Designing a minibinder against a DUF721 domain-containing protein

The target was a DUF721 domain-containing protein from Candidatus Berkelbacteria, and the sequence used may represent a single domain of it. The site was a mostly helical surface, mixing hydrophobic and charged side chains, beside a short stretch of strand.

Target sequence: MKKIDHFLRHNPKYSRLQKPLEAARICDAARKEARGRFEVVSFKQGLLTVGVSDSSQAANLQAESQMIINEINEKVGERAVKNIRFKIQ

Starting binder, 90 residues: SEKEKAKKVKKILKEAIKQLKSVVKNSETDEDGEIAKAAVEVLEDMKKEKGIDPDAVKEFLKLLLKLLKGLFGNAAKEVINKLKKELDEI

The two are predicted to dock like this:
């Protein structure tokens, strides 16, 4: 990903890729940290949206939400995720 | 000739756009679709340019191959790689 960041800085006409690539990187890290507990849906403007199978699982993960945020942000090396939204799917 | 090369580059752009639009419709994740959609917009802008630079197209297809390797299926990678190789022959 750092090689792509360097490319985009030297080729500003491709700047439209910046936000989608950032979202993809964050979602990829989140999927690795999920460990089967939730399904990553999307990331936009600091909000990570994830799906869970039932309200009991959602409640459990909400109690851990700040820890999950910290784990993802540590993996990506910056404070990208600010909030998690849990959806029943 | 330069006219013939420009025609071939434009054909390659049209085919790449077609393949990426298919990825937008068939992507398994929202982020794959958004990357493909943004890539289509870049390629459409290149196609509108007078005097399309084949090296710029090749550089962008190389970028897409790296993104597709991490985010998309192998079928899309095979088509984009074929198009990049066609550019190498120009």
């Amino acid at each position: 990903m750092k090689k792509i960041d360097h490319f985009l800085r030297h080729n500003p006409k491709y700047s439209r890729l910046q936000k989608p690539l950032e979202a993809a990187r964050i979602c990829d890290a989140a999927r690795k940290e999920a460990r089967g507990r939730f399904e990553v849906v999307s990331f936009k403007q600091g909000l990570l949206t994830v799906g869970v199978s039932d309200s009991s699982q959602a409640a459990n993960l909400q109690a851990e939400s700040q820890m999950i945020i910290n784990e993802i942000n540590e993996k990506v090396g910056e404070r990208a995720v600010k909030n998690i939204r849990f959806k029943i799917q | 000739s330069e006219k013939e090369k420009a025609k071939k580059v434009k054909k390659i752009l049209k085919e790449a756009i077609k393949q990426l639009k298919s990825v937008v419709k068939n992507s398994e994740t929202d982020e794959d679709g958004e990357i493909a959609k943004a890539a289509v917009e870049v390629l459409e802008d290149m196609k509108k340019e007078k005097g399309i630079d084949p090296d710029a197209v090749k550089e962008f297809l190389k970028l897409l191959l790296k993104l597709l390797k991490g985010l998309f299926g192998n079928a899309a990678k095979e088509v984009i790689n074929k198009l990049k190789k066609e550019l190498d022959e120009i």

The binder initially met the target through its second and third helices. Its Ile35, Phe60, Leu63 and Leu67 lay against the target's Phe7, Tyr14, Leu17, Pro20 and Leu21. Its Glu41 and Asp45 formed salt bridges with target Arg16, and its Glu31 with target Arg31.

All structures and binding outcomes here were computed, and none was measured. Each design added mutations to the current lead, the best binder up to that point, and was compared with it.

Design 1. With Asp32Phe/Leu67Asn, association with the target was predicted to improve. In the binder's third helix, Leu67 had rested against target Leu21. Asn67 lay against target Met1 and Ile4 instead, while binder Leu68 took over at Leu21. Position 32, in the second helix, made no consistent contact before or after. The repacking may have helped, but neither mutation was tested alone. Both entered the current lead.

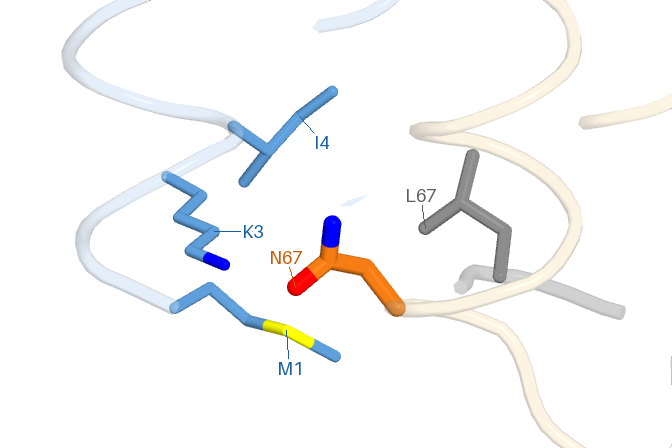
Leu67Asn near target Met1, Lys3 and Ile4, with the old binder laid onto the new pose; in the close-ups, old side chains are gray, new ones orange and target residues blue. Here and below, any dashes link polar atoms that lie close in one sampled model; only those that persist from model to model count as bonds in the text.

Design 2. For Gly51Asp/Ala56Glu, the model expected binding to rise. Binder position 51, in a loop, stayed clear of the target. In the third helix, Ala56 had made no lasting contact, whereas Glu56 formed a salt bridge with target Lys13 and a hydrogen bond with target Tyr14. A long acidic side chain can serve both partners, making Glu56 the likelier contributor. Both mutations were kept.

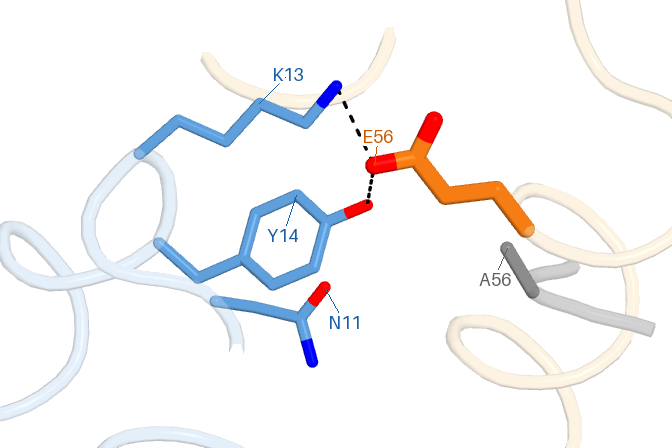
Ala56Glu with target Asn11, Lys13 and Tyr14.

Design 3. The Glu56Asp variant was predicted to bind far worse. The model could no longer place the binder reliably, so no new contacts could be read. Aspartate keeps glutamate's charge but is one methylene shorter, which suggested that reach toward target Lys13 and Tyr14 mattered. Glu56 stayed.

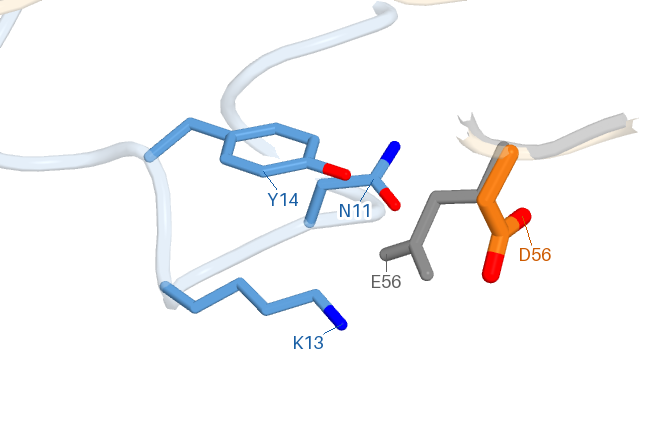
Glu56Asp with target Asn11, Lys13 and Tyr14, the variant laid onto the earlier pose.

Design 4. With Glu56Asn, the modelled association deteriorated. Short, neutral Asn56 gave up target Lys13 and Tyr14, instead touching target Phe7 and hydrogen-bonding to Asn11. The binder shifted, gaining contacts around target Phe7 and Asp5 but losing others at Arg16, Pro20 and Ser42. Both shorter side chains had thus fallen behind glutamate, although the contacts did not explain why aspartate fared worse. The current lead was unchanged.

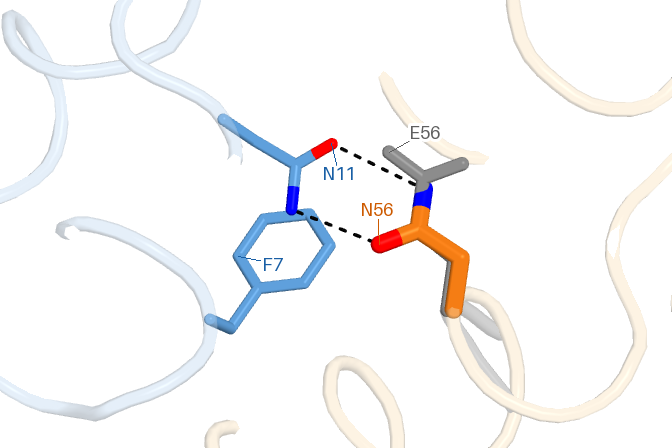
Glu56Asn with target Phe7 and Asn11, the old binder laid onto the new pose.

Design 5. For Glu31Asn/Ala38Arg/Leu68Ile, the model expected binding to fall sharply, and it found no dependable pose. Binder Glu31 had lain against target Ala24 and Cys27 and paired with Arg31, a salt bridge that asparagine cannot make. Binder Ala38 had sat against target Arg16 and Leu17, where arginine could bring crowding and repulsion. Binder Leu68 had covered target Leu21. The causes could not be separated, and all three mutations were dropped.

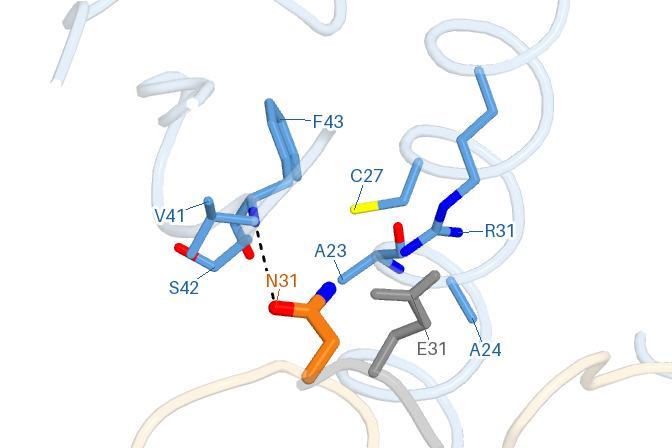
Glu31Asn with target Ala23, Ala24, Cys27, Arg31 and Val41 to Phe43.

Design 6. The Ile35Leu/Met46Leu/Lys77Glu variant was predicted to bind far better. The second-helix leucines kept their predecessors' partners on the target, Pro20 and Leu21 for position 35 and Tyr14 for position 46. Position 77, in the fourth helix, remained out of contact. Binder Glu59, Leu63 and Leu71 gained contacts with target Phe7, Lys3 and Ala24 respectively, while some second-helix contacts lapsed. Leucine's shape and helix preference may have seated the binder better, but no single mutation could be credited. This became the current lead.

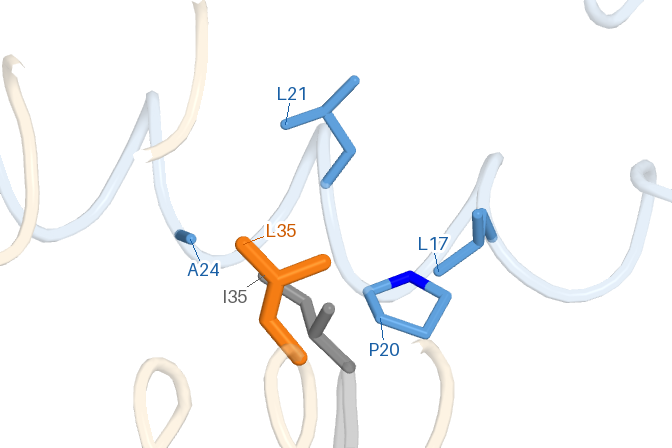
Ile35Leu with target Leu17, Pro20, Leu21 and Ala24.

Design 7. With Lys62His, the predicted association held about level. Neither side chain at this third-helix position engaged the target, which probably explained the indifference. The mutation was not kept.

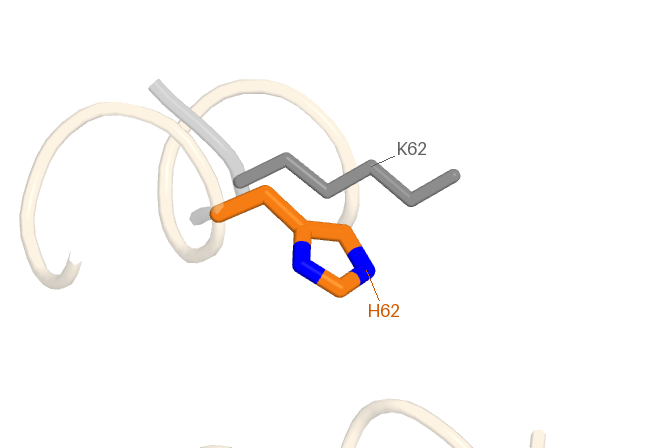
Lys62His, with no target residue close enough to be drawn.

Design 8. For Leu71Phe, the model expected binding to stay much the same. Leu71, in a binder loop, had touched target Ala24 and Asp28. The larger ring also reached target Arg25, but binder Glu31 lost contact with target Ala24. The extra bulk apparently fitted without a net benefit, and Leu71 stayed.

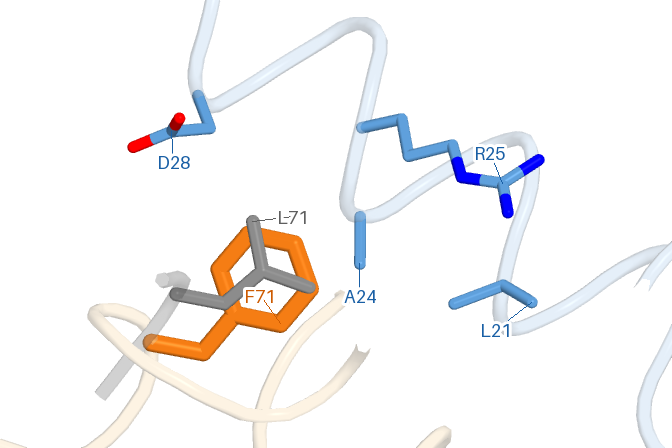
Leu71Phe with target Leu21, Ala24, Arg25 and Asp28.

Design 9. The Glu31Leu/Leu35Val/Phe60Pro variant was predicted to bind far worse, with no trustworthy placement on the target. Leucine at 31 removed the charge that had paired with target Arg31, and valine at 35 offered less reach toward target Pro20 and Leu21. Proline at 60 removed the ring covering target Phe7, Tyr14 and Leu17, and could also have disrupted the third helix. Any of these might have contributed, and none was kept.

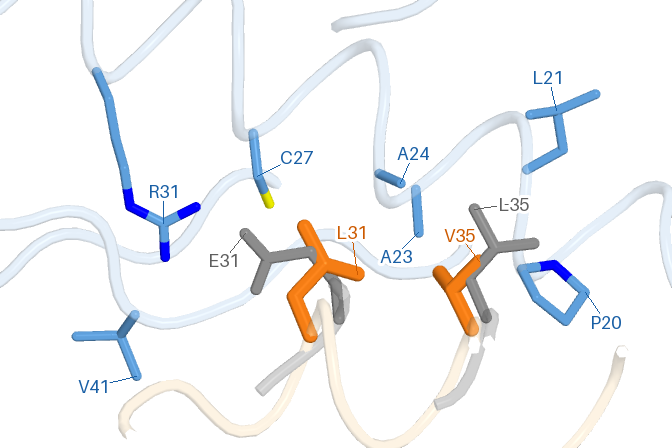
Glu31Leu/Leu35Val with target Pro20, Leu21, Ala23, Ala24, Cys27, Arg31 and Val41, the variant laid onto the earlier pose.

Design 10. With Leu46Met/Glu49Asp, association was predicted to weaken. Binder Met46 still met target Tyr14. In the adjoining loop, Glu49 had formed a salt bridge with target Lys13, which the shorter Asp49 only grazed. Binder Glu56 and Glu59 also lost packing against target Tyr14 and Phe7. Acid length again seemed important near Lys13, though the methionine may have shared the blame. Both were discarded.

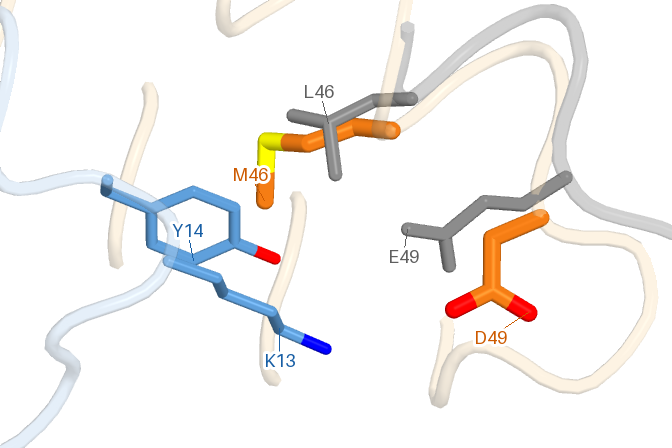
Leu46Met/Glu49Asp with target Lys13 and Tyr14.

Design 11. For Thr29Val, the model expected binding to rise. Thr29, in the loop before the binder's second helix, had made no stable contact. Valine, which swaps a hydroxyl for a methyl, settled against target Cys27 and Val40. Binder Asp30 gained a backbone-to-backbone hydrogen bond with target Val41, and both it and Glu31 met target Ser42. Binder Glu31 lost its salt bridge with target Arg31 and, like binder Leu71, its contact with target Ala24. Anchoring at the strand apparently outweighed these losses, and Val29 joined the current lead.

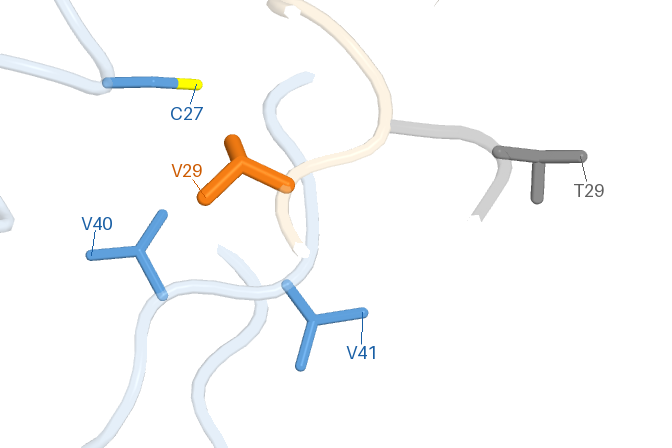
Thr29Val with target Cys27, Val40 and Val41, the old binder laid onto the new pose.

Design 12. The Glu28Asn/Glu59Asp/Leu68Ile variant was predicted to bind better. Binder loop position 28 only brushed target Val40 and Val41, before and after. In the third helix, Asp59 gave up the contact Glu59 had made with target Phe7, and position 68 was out of contact with either side chain. The contacts did not explain the gain. All three mutations were carried forward.

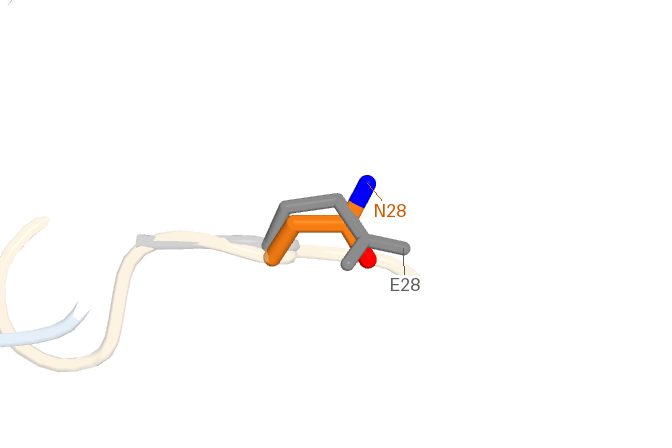
Glu28Asn, with no target residue close enough to be drawn.

Design 13. With Phe32Met/Ala39Val/Asn67Tyr, the modelled association deteriorated greatly. Binder Phe32 had by now come to lie across target Ala24, Cys27, Asp28 and Arg31, whereas Met32 reached only Ala24. Position 39 still just skimmed target Leu17. Tyr67 kept the contact with target Ile4 and the hydrogen bond to Arg25 that Asn67 now made, and added packing against Lys2, Leu21 and Arg25. Binder Glu56 lost packing against target Tyr14. Losing the broad ring at 32 was a plausible cause, though it was not isolated. The current lead stood.

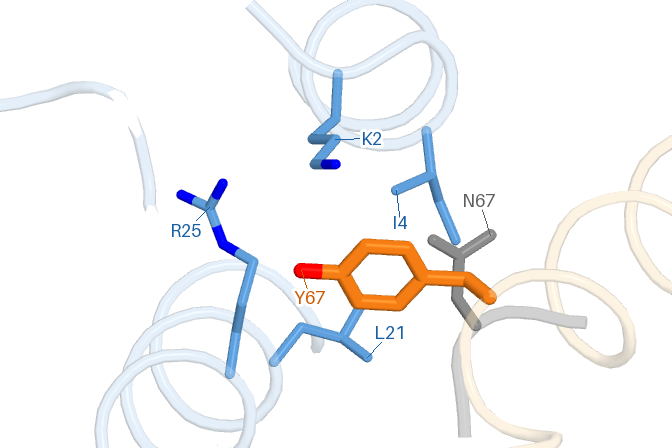
Asn67Tyr with target Lys2, Ile4, Leu21 and Arg25.

Design 14. For Asn67Leu/Leu71Ile, the model expected binding to fall. Leu67 touched target Ile4 and Leu21 but could not hydrogen-bond to Arg25. Ile71 kept a backbone hydrogen bond to target Arg31 but lost leucine's contact with Asp28, and binder Gly70 lost its own backbone bond to that arginine. The added hydrophobic contact seemingly did not repay these losses, and neither mutation was kept.

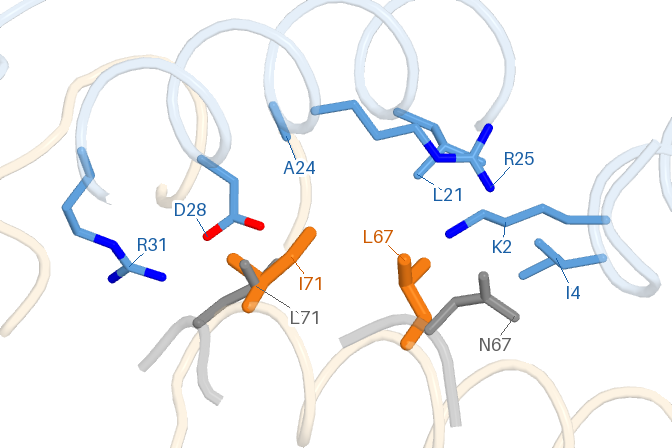
Asn67Leu/Leu71Ile with target Lys2, Ile4, Leu21, Ala24, Arg25, Asp28 and Arg31.

Design 15. The Leu35Ile/Phe60Leu variant was predicted to bind far worse. Binder Leu35 had covered target Pro20, Leu21 and Ala24, but Ile35 kept only Pro20. Leu60 retained target Phe7 and Tyr14 but missed Leu17. Binder Asp59 picked up target Phe7, while Asn67 lost its hydrogen bond to target Arg25, Leu71 left target Asp28, and Lys66 came near the like-charged target Lys3. Thinner packing at the hydrophobic centre probably loosened the whole interface. Both mutations were dropped.

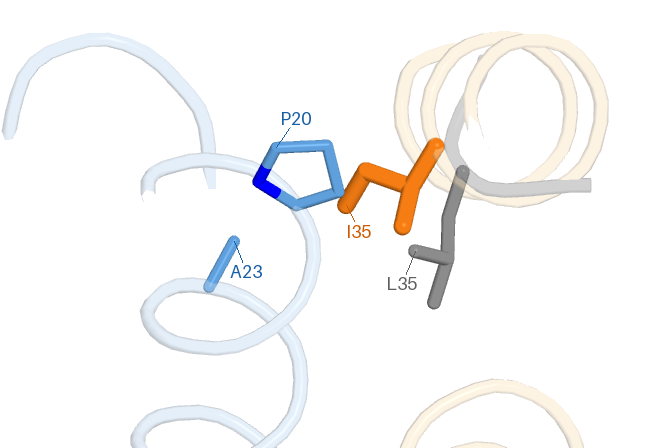
Leu35Ile with target Pro20 and Ala23, the old binder laid onto the new pose.

Design 16. With Ala38Tyr/Leu71Trp, association was predicted to worsen greatly, and the binder's position became too uncertain to interpret. Binder Ala38 had fitted against target Pro20, and Leu71 against target Asp28, so either large ring might have clashed. Phenylalanine had been tolerated at 71, which pointed tentatively to position 38, though tryptophan is larger still. Neither was retained.

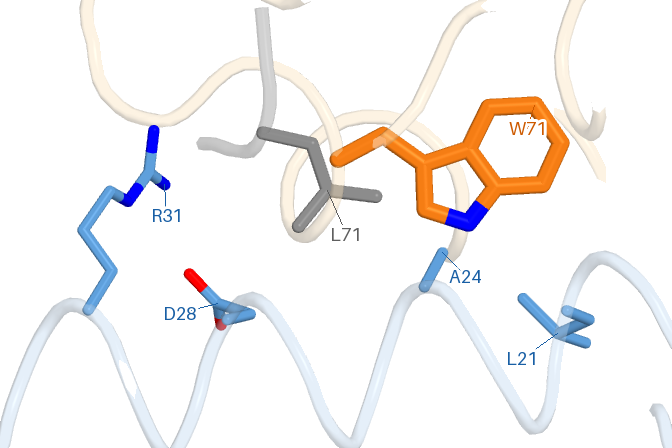
Leu71Trp with target Leu21, Ala24, Asp28 and Arg31, the variant laid onto the earlier pose.

Design 17. For Asn28Lys/Gly70Gln/Leu71Glu, the model expected binding to fall. Binder position 28 remained at the fringe of target Val40 and Val41. Gln70 lost glycine's backbone hydrogen bond to target Arg31 and only glanced off target Lys2, Asp28 and Lys32. Glu71 kept its backbone bond to that arginine and traded target Asp28 for a salt bridge with Arg25. The loop may have needed glycine's flexibility, and the new salt bridge did not rescue the combination. The current lead stayed.

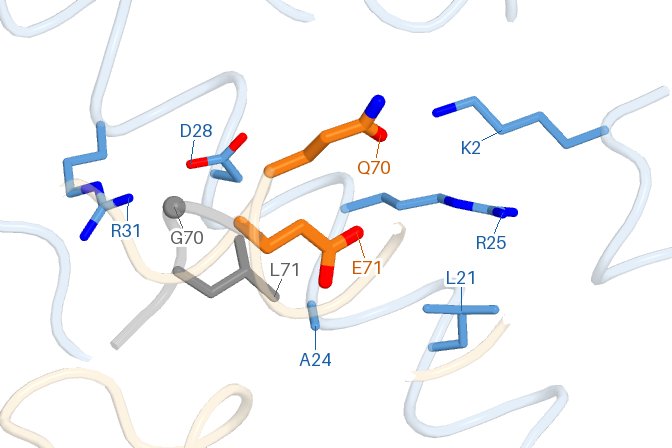
Gly70Gln/Leu71Glu with target Lys2, Leu21, Ala24, Arg25, Asp28 and Arg31.

The best binder overall was design 12, which was predicted to bind far better than the start and had a confidently modelled interface. It carried Glu28Asn/Thr29Val/Asp32Phe/Ile35Leu/Met46Leu/Gly51Asp/Ala56Glu/Glu59Asp/Leu67Asn/Leu68Ile/Lys77Glu.

Final binder sequence: SEKEKAKKVKKILKEAIKQLKSVVKNSNVDEFGELAKAAVEVLEDLKKEKDIDPDEVKDFLKLLLKNIKGLFGNAAEEVINKLKKELDEI

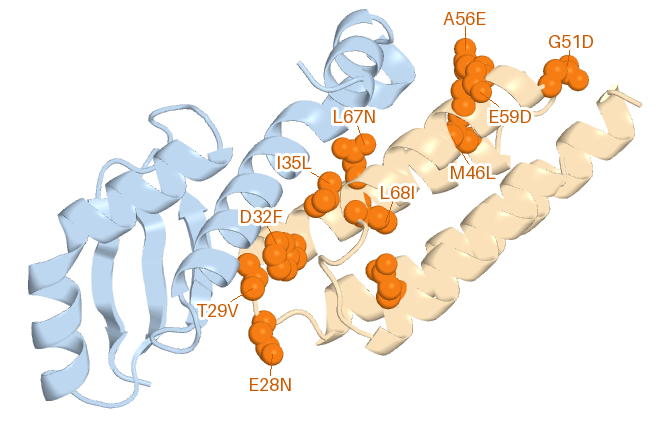
The final complex, with the target pale blue, the binder pale orange and side chains that differ from the start as orange spheres.

The predictions favored a well-filled hydrophobic centre. Binder Leu35 covered target Pro20, Leu21 and Ala24, while binder Val42, Leu46, Phe60 and Leu63 together covered target Ile4, Phe7, Tyr14 and Leu17. Binder Phe32 extended this surface toward target Cys27. At the strand, the predictions favored nonpolar Val29, accompanied by a backbone bond from binder Asp30 to target Val41. Binder Glu31 hydrogen-bonded to the backbone of target Phe43.

Around that centre, the favored design answered the target's basic residues with acids and hydrogen-bond acceptors. Binder Glu56 and Glu49 reached target Lys13, and binder Glu41 and Asp45 paired with target Arg16. Binder Asn67 met target Arg25, and the backbone of Gly70 and Leu71 met target Arg31.

The clearest thing to avoid was a shorter side chain at binder position 56. Evidence from combined mutations also argued against shortening Glu49, replacing Glu31 or Gly70, losing the rings at 32 and 60, placing beta-branched residues at 35, making 67 leucine or tyrosine, and putting bulk at 38.